The target is a methyltransferase from Bacillota.

Target sequence: MSNYVYILKCGDGSLYTGYTTDLKKRLKAHNDGIASKYTASHLPVKMVFSEECIDKSDALKKEYFIKTLTRENKIKLIQNKLSLQNLYDKYLLKNNEKRK

Starting antibody Fv, with VH and VL each numbered sequentially: VH: QVQLVQSGAEVKKPGASVKVSCKASGYSSEIRYIHWVRQAPGQGLEWMGRILLKVNDIKYAPRLQDRVTMTRDTSTSTVYMELSSLRSEDTAVYYCARNEGSSLGYWGQGTTVTVSS VL: DVVMTQSPLSLPVTLGQPASISCKSSQSLLFDDGDTFLNWFQQRPGQSPRRLIYWVSTRASGVPDRFSGSGSGTDFTLKISRVEAEDVGVYYCMQLLEFPYTFGQGTRLEIK

A model of the two together, with the target as the first chain:
Amino acid sequence: MSNYVYILKCGDGSLYTGYTTDLKKRLKAHNDGIASKYTASHLPVKMVFSEECIDKSDALKKEYFIKTLTRENKIKLIQNKLSLQNLYDKYLLKNNEKRK
Amino acid sequence: QVQLVQSGAEVKKPGASVKVSCKASGYSSEIRYIHWVRQAPGQGLEWMGRILLKVNDIKYAPRLQDRVTMTRDTSTSTVYMELSSLRSEDTAVYYCARNEGSSLGYWGQGTTVTVSS
Amino acid sequence: DVVMTQSPLSLPVTLGQPASISCKSSQSLLFDDGDTFLNWFQQRPGQSPRRLIYWVSTRASGVPDRFSGSGSGTDFTLKISRVEAEDVGVYYCMQLLEFPYTFGQGTRLEIK
């Protein structure tokens, strides 16, 4: 079972970040208006980024991490200029330090 | 302790292909990229690309993307770099390196590839 | 592509004296949270590169404290407080923020 984090570009140009196990099924559900209240009111949506993750926990944590990024850096991620894993590894180290 | 062991030196003719292996030993359950970096004689370091062992996530340097292919065998913790249509300027030492955090913490011993007619 | 420019390219140093190597990037390596993805590597003659410094100033395990890194944005410096014979080699900076990842040209450190 594959686990994915993804970004959609919505009809108004806004970016939506999500998690799924099936990219095609999830994209169809968004465009059918039954996946998210936000995307249902900003149709149509287009998948502009996806990345396979090790497991569900990894995918959900990366989904949250992407939501913390600026729009500029989300765009760089979509353009394949940034490494999600590389950025996420550093983010984890900062969070582990804060546990002290 | 993590070690990266690469396959042996290769001598190739122009137009041929070379496939270099890099085996990671030592346990790691975490997500790890293997990078490939080459160094022509007397020259600096050039990043070629990277591949993730556990899922199909590959990035190539744009300058080489038409000629480089990276593959993996997760059962043996081994990655492969294949460079096709070899030219004399591809003569170099080819290193694999494994990420640690946001850095290249572990390096293989290098594989010399010589391209000569 | 992000261009990394080192100076000097050749650095003869007297044993026991300090050494300083500059690295400049063609664009900022600073990320949203203040993280900076700048690394330093050492390559001794005939050996593979070895990590010295990552995240600008963090020494890798086993690296002597005579090595230090500093800088921000586009300007970075590697310093060796007292050069020893074992420090002979080529030093590279590398950015690990944007694809394709890129190295500086290298600085060859030699003992006078």

All structures and binding changes described here are computational predictions, not experimental observations.

## Trial 1: VL E98D

With VL E98D, the predicted association with the target seems to deteriorate. VL Glu98, in CDR-L3, forms a salt bridge with target Lys76. Aspartate keeps that bridge, and VH Asn99 gains a hydrogen bond to target Asn86, so the contacts do not readily explain the decline. The shorter side chain may reach the lysine with poorer geometry. The starting design remains the baseline.

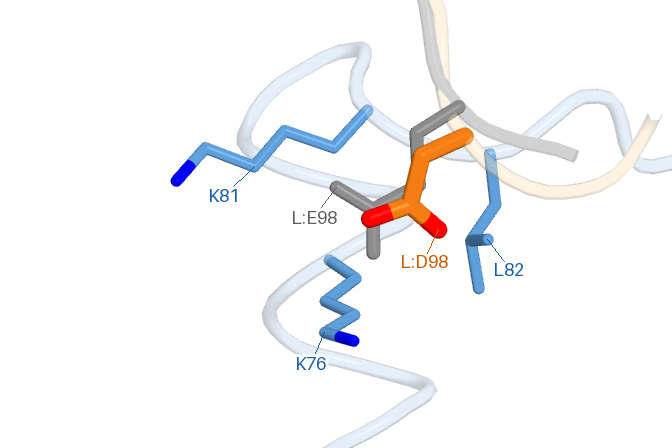
VL E98D beside target Lys76, Lys81 and Leu82, with the old side chain gray, the new one orange and target residues blue. Only one of the repeated predictions is pictured each time, with dashes for its possible hydrogen bonds; the text follows the consensus of the predictions, so the two can differ.

## Trial 2: VH R50L

Under VH R50L, predicted affinity for the target goes up. VH Arg50, in CDR-H2, only grazes target Ser83, and leucine makes no lasting contact. VH Ser102 also loses its hydrogen bond to the backbone of target Asn86. No new contact accounts for the gain, though removing a bulky, unpaired charge near the interface may lower the cost of shedding water. VH R50L enters the baseline.

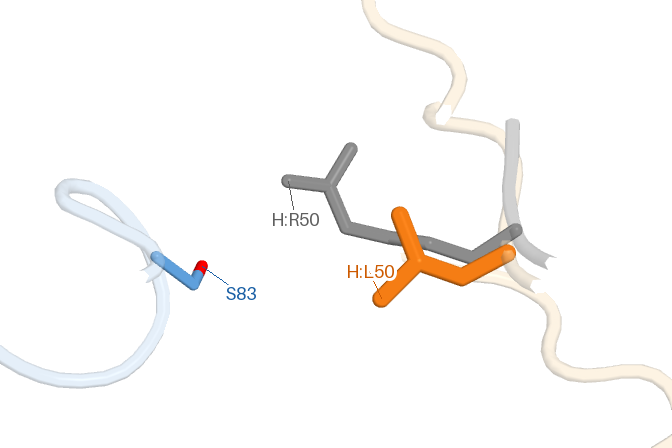
VH R50L, shown with target Ser83.

## Trial 3: VL F31R

If I had to sum up the prediction for VL F31R, it'd be much worse. VL Phe31, in CDR-L1, rests against target Leu69, Asn73 and Leu87. With arginine, the complex cannot be modelled reliably, so its contacts are unknown. A charged group is probably a poor substitute for an aromatic ring among these leucines. The baseline keeps phenylalanine.

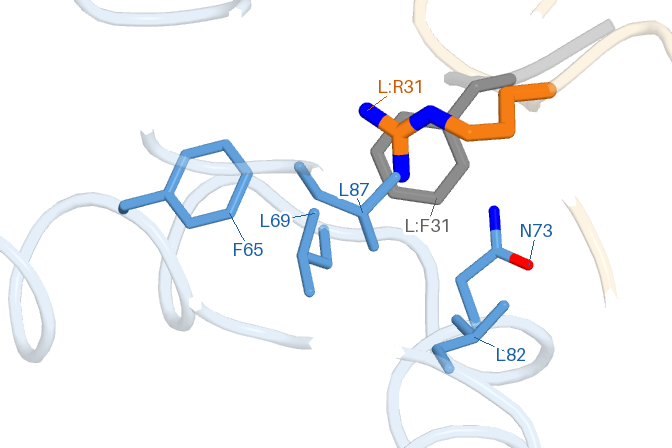
VL F31R laid onto the earlier design's pose, with target Phe65, Leu69, Asn73, Leu82 and Leu87.

## Trial 4: VH G101L

With VH G101L, the modelled association seems to improve. VH Gly101, in CDR-H3, makes only glancing contact with target Asp89, whereas leucine reaches target Leu93. The hydrogen bond from VH Ser102 to the backbone of target Asn86 also returns. Added hydrophobic contact, a better-seated loop or both could explain the gain. The baseline is now VH R50L/G101L.

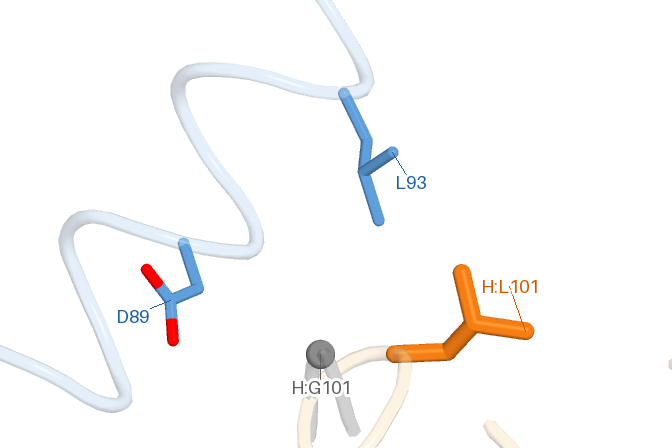
VH G101L, shown with target Asp89 and Leu93.

## Trial 5: VL F31L

Under VL F31L, computed affinity goes down sharply. Leucine preserves the hydrophobic character of the ring that meets target Leu69, Asn73 and Leu87, yet the binder's placement becomes uncertain. Taken with the arginine result, this suggests that the site depends on phenylalanine's size and flat shape as well as its hydrophobicity. The mutation is dropped.

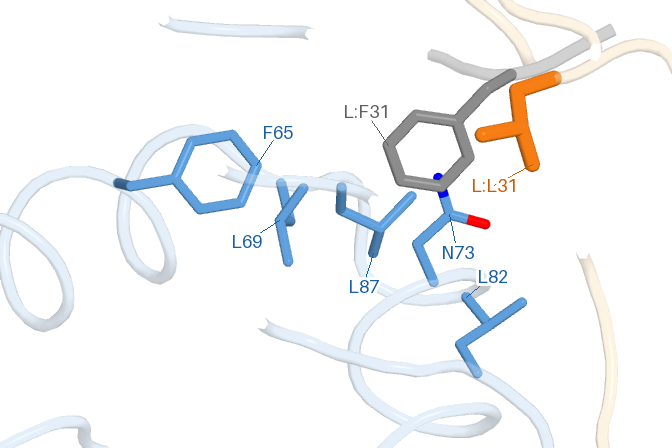
VL F31L among target Phe65, Leu69, Asn73, Leu82 and Leu87.

## Trial 6: VL L97E

Summed up briefly, VL L97E is predicted to be far worse. VL Leu97, in CDR-L3, lies against target Leu82, and the glutamate variant yields no dependable bound structure. A carboxylate here would probably give up the contact between leucines and lose hydration against a nonpolar surface. The baseline is unchanged.

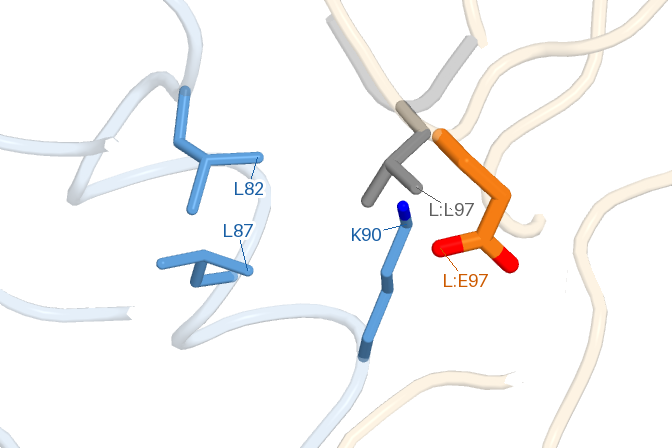
VL L97E, shown with target Leu82, Leu87 and Lys90.

## Trial 7: VL E98R

With VL E98R, the predicted association seems to deteriorate severely. In the baseline, VL Glu98 both lies along target Lys76 and forms a salt bridge with it. The arginine variant is too uncertain for its contacts to be read, but reversing the charge would be expected to turn that attraction into repulsion. Glutamate stays.

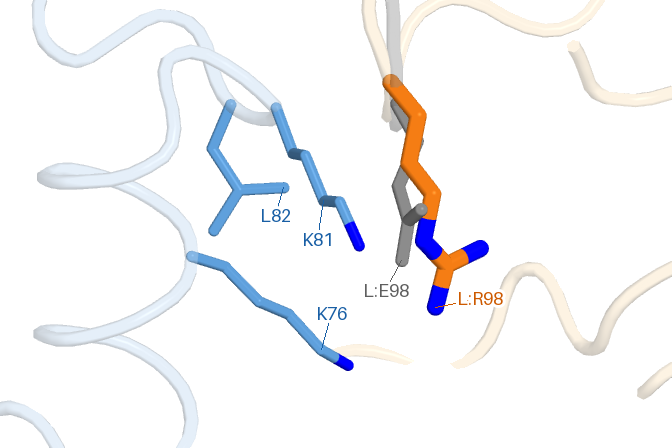
VL E98R, shown with target Lys76, Lys81 and Leu82.

## Trial 8: VL E98D

Under VL E98D, now made on the VH R50L/G101L baseline, predicted affinity again goes down. Aspartate retains the salt bridge to target Lys76 but loses glutamate's packing against it. A new contact between VH Ile31 and target Ile54 does not make up the difference. Side-chain length appears to matter alongside charge, and the baseline keeps glutamate.

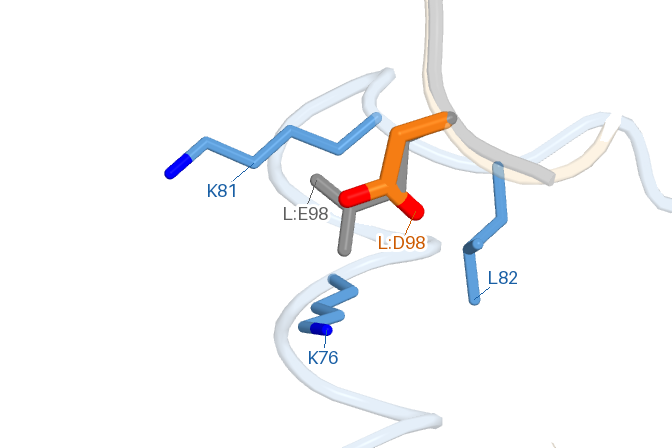
VL E98D beside target Lys76, Lys81 and Leu82.

## Trial 9: VH N56G

If I had to sum up the prediction for VH N56G in a word, it'd be neutral. VH Asn56, in CDR-H2, just brushes target Glu52, and glycine has no persistent contact. The side chain seems to contribute little, so removing it costs little. The mutation is not carried forward.

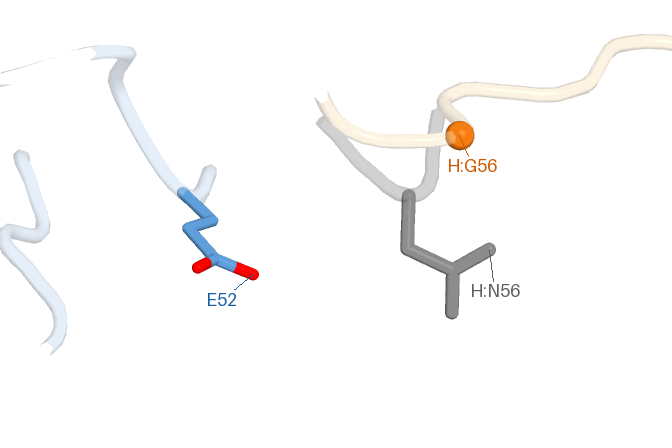
VH N56G, shown with target Glu52.

## Trial 10: VL F99E

With VL F99E, the computed association seems to deteriorate greatly. VL Phe99, in CDR-L3, shares a backbone-to-backbone hydrogen bond with target Lys81 and packs across target Lys81, Leu82 and Ser83. Glutamate preserves the hydrogen bond but loses the packing. This points to the ring as a major contributor, one that a negative charge cannot replace even beside a lysine. The baseline stands.

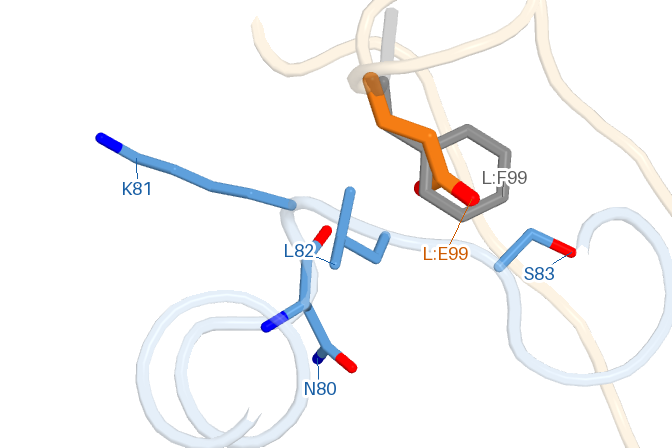
VL F99E, shown with target Asn80, Lys81, Leu82 and Ser83.

## Trial 11: VL F99T

Under VL F99T, modelled affinity goes down. Threonine also keeps the main-chain bond and loses the ring's packing, but it adds hydrogen bonds to the backbone of target Asn80 and Lys81. Elsewhere, VH Lys59 comes against target Ser83. These additions may explain why the penalty is milder than with glutamate, though they apparently fall short of the aromatic contact. Phenylalanine stays.

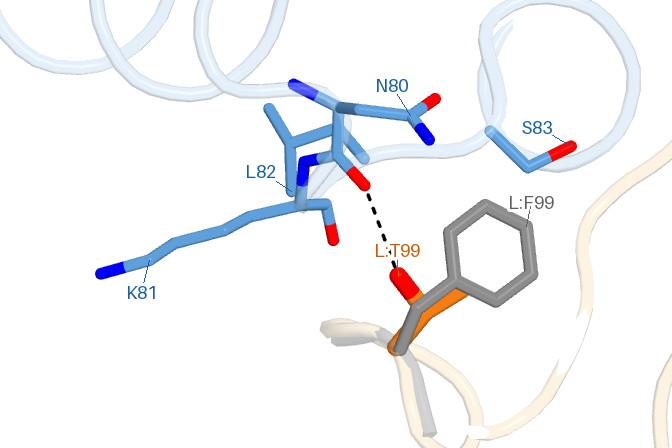
VL F99T beside target Asn80, Lys81, Leu82 and Ser83.

## Trial 12: VH I31E

In a word, the prediction for VH I31E is better. VH Ile31, in CDR-H1, touches target Ile54 and Gln85 in the starting design but has no stable contact in the current baseline. Glutamate packs against target Ile54, and its backbone hydrogen-bonds to target Gln85. VH Lys54 also meets target Ile54, and VL Tyr101 gains a hydrogen bond to target Asn86.

The glutamate forms no salt bridge with the target, so the benefit may come from a shift in how the Fv sits. The baseline becomes VH I31E/R50L/G101L.

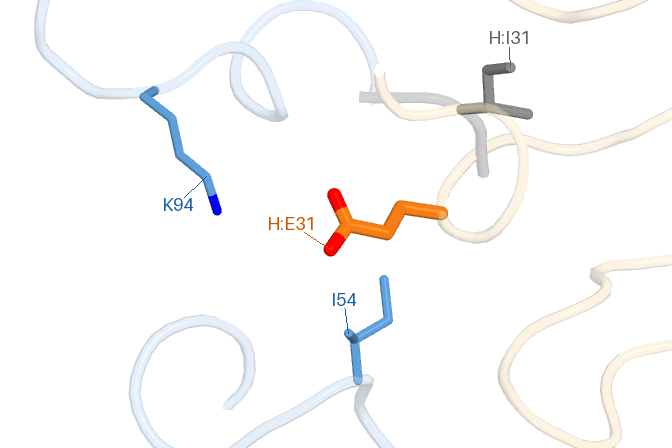
VH I31E with target Ile54 and Lys94, the old binder laid onto the new pose.

## Trial 13: VH E31L

With VH E31L, the predicted association seems to weaken. Leucine holds neither the contact with target Ile54 nor the backbone bond to target Gln85. VL Tyr101 loses its hydrogen bond to target Asn86, although VH Ser102 gains one to the same residue. Both leucine and isoleucine trail glutamate, perhaps because this position suits a side chain whose stem can pack while its polar tip stays in water. The baseline keeps VH Glu31.

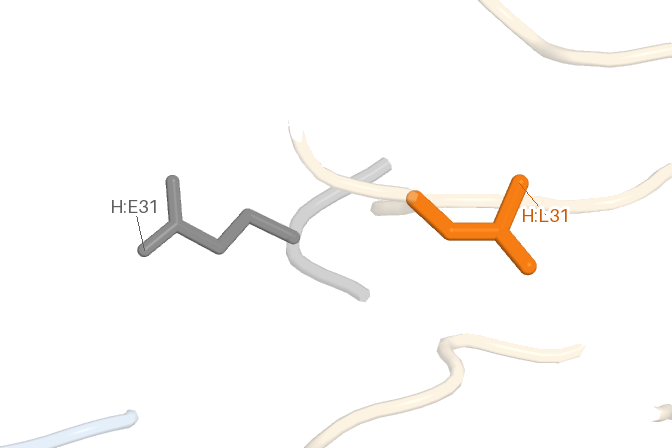
VH E31L, the old binder laid onto the new pose, with no target residue near enough to draw.

## Trial 14: VL L97K

Under VL L97K, expected affinity goes down steeply. Lysine replaces the leucine that contacts target Leu82, and no trustworthy arrangement of the complex emerges. Since both charge signs fare badly here, the likelier cause is the loss of a compact nonpolar partner for target Leu82, rather than a particular repulsion. Leucine is retained.

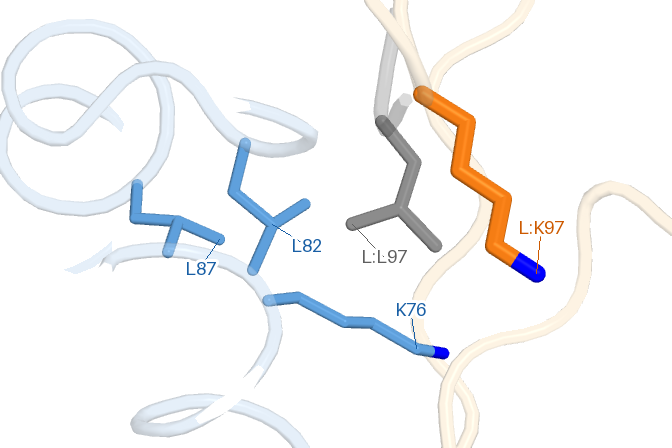
VL L97K, shown with target Lys76, Leu82 and Leu87.

## Trial 15: VL D33F

My one word for the computed effect of VL D33F would be neutral. VL Asp33, in CDR-L1, forms a salt bridge with target Lys90. Phenylalanine trades this for packing against target Phe65, Thr68, Leu69 and Tyr91, plus a hydrogen bond from its backbone to target Lys94. The bond between VL Tyr101 and target Asn86 is lost. Gains and losses plausibly cancel, and the mutation is not kept.

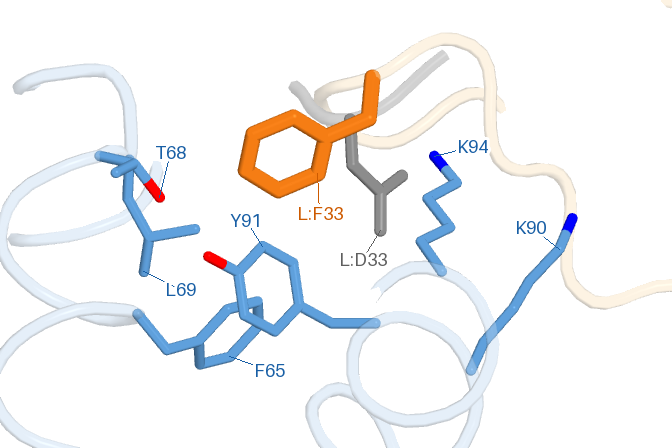
VL D33F among target Phe65, Thr68, Leu69, Lys90, Tyr91 and Lys94.

## Final design and target preferences

The best design carries VH I31E/R50L/G101L, with VL unchanged, and is predicted to bind far better than the starting Fv.

Final sequence: VH: QVQLVQSGAEVKKPGASVKVSCKASGYSSEERYIHWVRQAPGQGLEWMGLILLKVNDIKYAPRLQDRVTMTRDTSTSTVYMELSSLRSEDTAVYYCARNELSSLGYWGQGTTVTVSS VL: DVVMTQSPLSLPVTLGQPASISCKSSQSLLFDDGDTFLNWFQQRPGQSPRRLIYWVSTRASGVPDRFSGSGSGTDFTLKISRVEAEDVGVYYCMQLLEFPYTFGQGTRLEIK

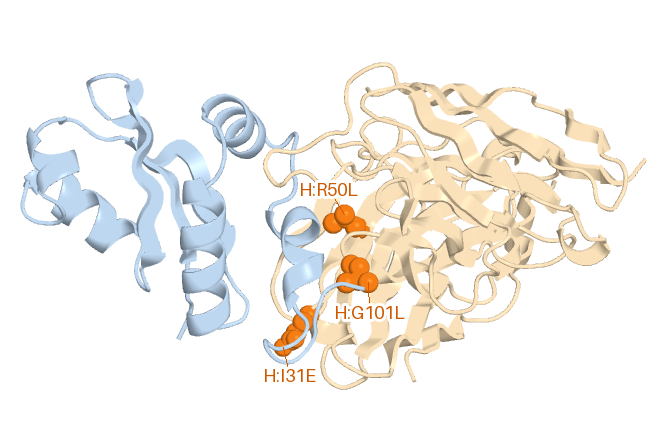
The whole final complex, with the target pale blue, the binder pale orange and side chains that differ from the start as orange spheres.

The final interface is modelled with confidence. VH Leu101 no longer rests on target Leu93 and instead bonds through its backbone to target Asp89, so its original packing may not be its lasting contribution. VH Arg32 now lies against target Leu92 and Leu93 and forms a salt bridge with target Asp89. Target Asn86 is a hydrogen-bonding hub for VH Asn99, VH Ser102, VL Tyr101 and the backbone of VL Leu96. VL Asp32 bonds to target Thr70 and Asn73, and VL Asp35 pairs with target Lys90, though no trial tests either aspartate.

The predictions favor a binder that preserves the nonpolar contacts of VL: phenylalanine at VL 31 against target Leu69, Leu82 and Leu87, leucine at VL 97 against target Leu82, and phenylalanine at VL 99 across target Lys81 to Ser83. At VL 98 they favor glutamate, which has both the charge and the reach for target Lys76. In VH, where the gains arise, they favor glutamate at 31, leucine over arginine at 50, and leucine over glycine at 101. VH 56 and VL 33 each tolerate the one substitution tried.

The predictions argue against putting charge at VL 31, 97 or 99, replacing either phenylalanine with a smaller side chain, shortening the acid at VL 98 or reversing its charge, and returning VH 31 to a branched hydrophobic residue.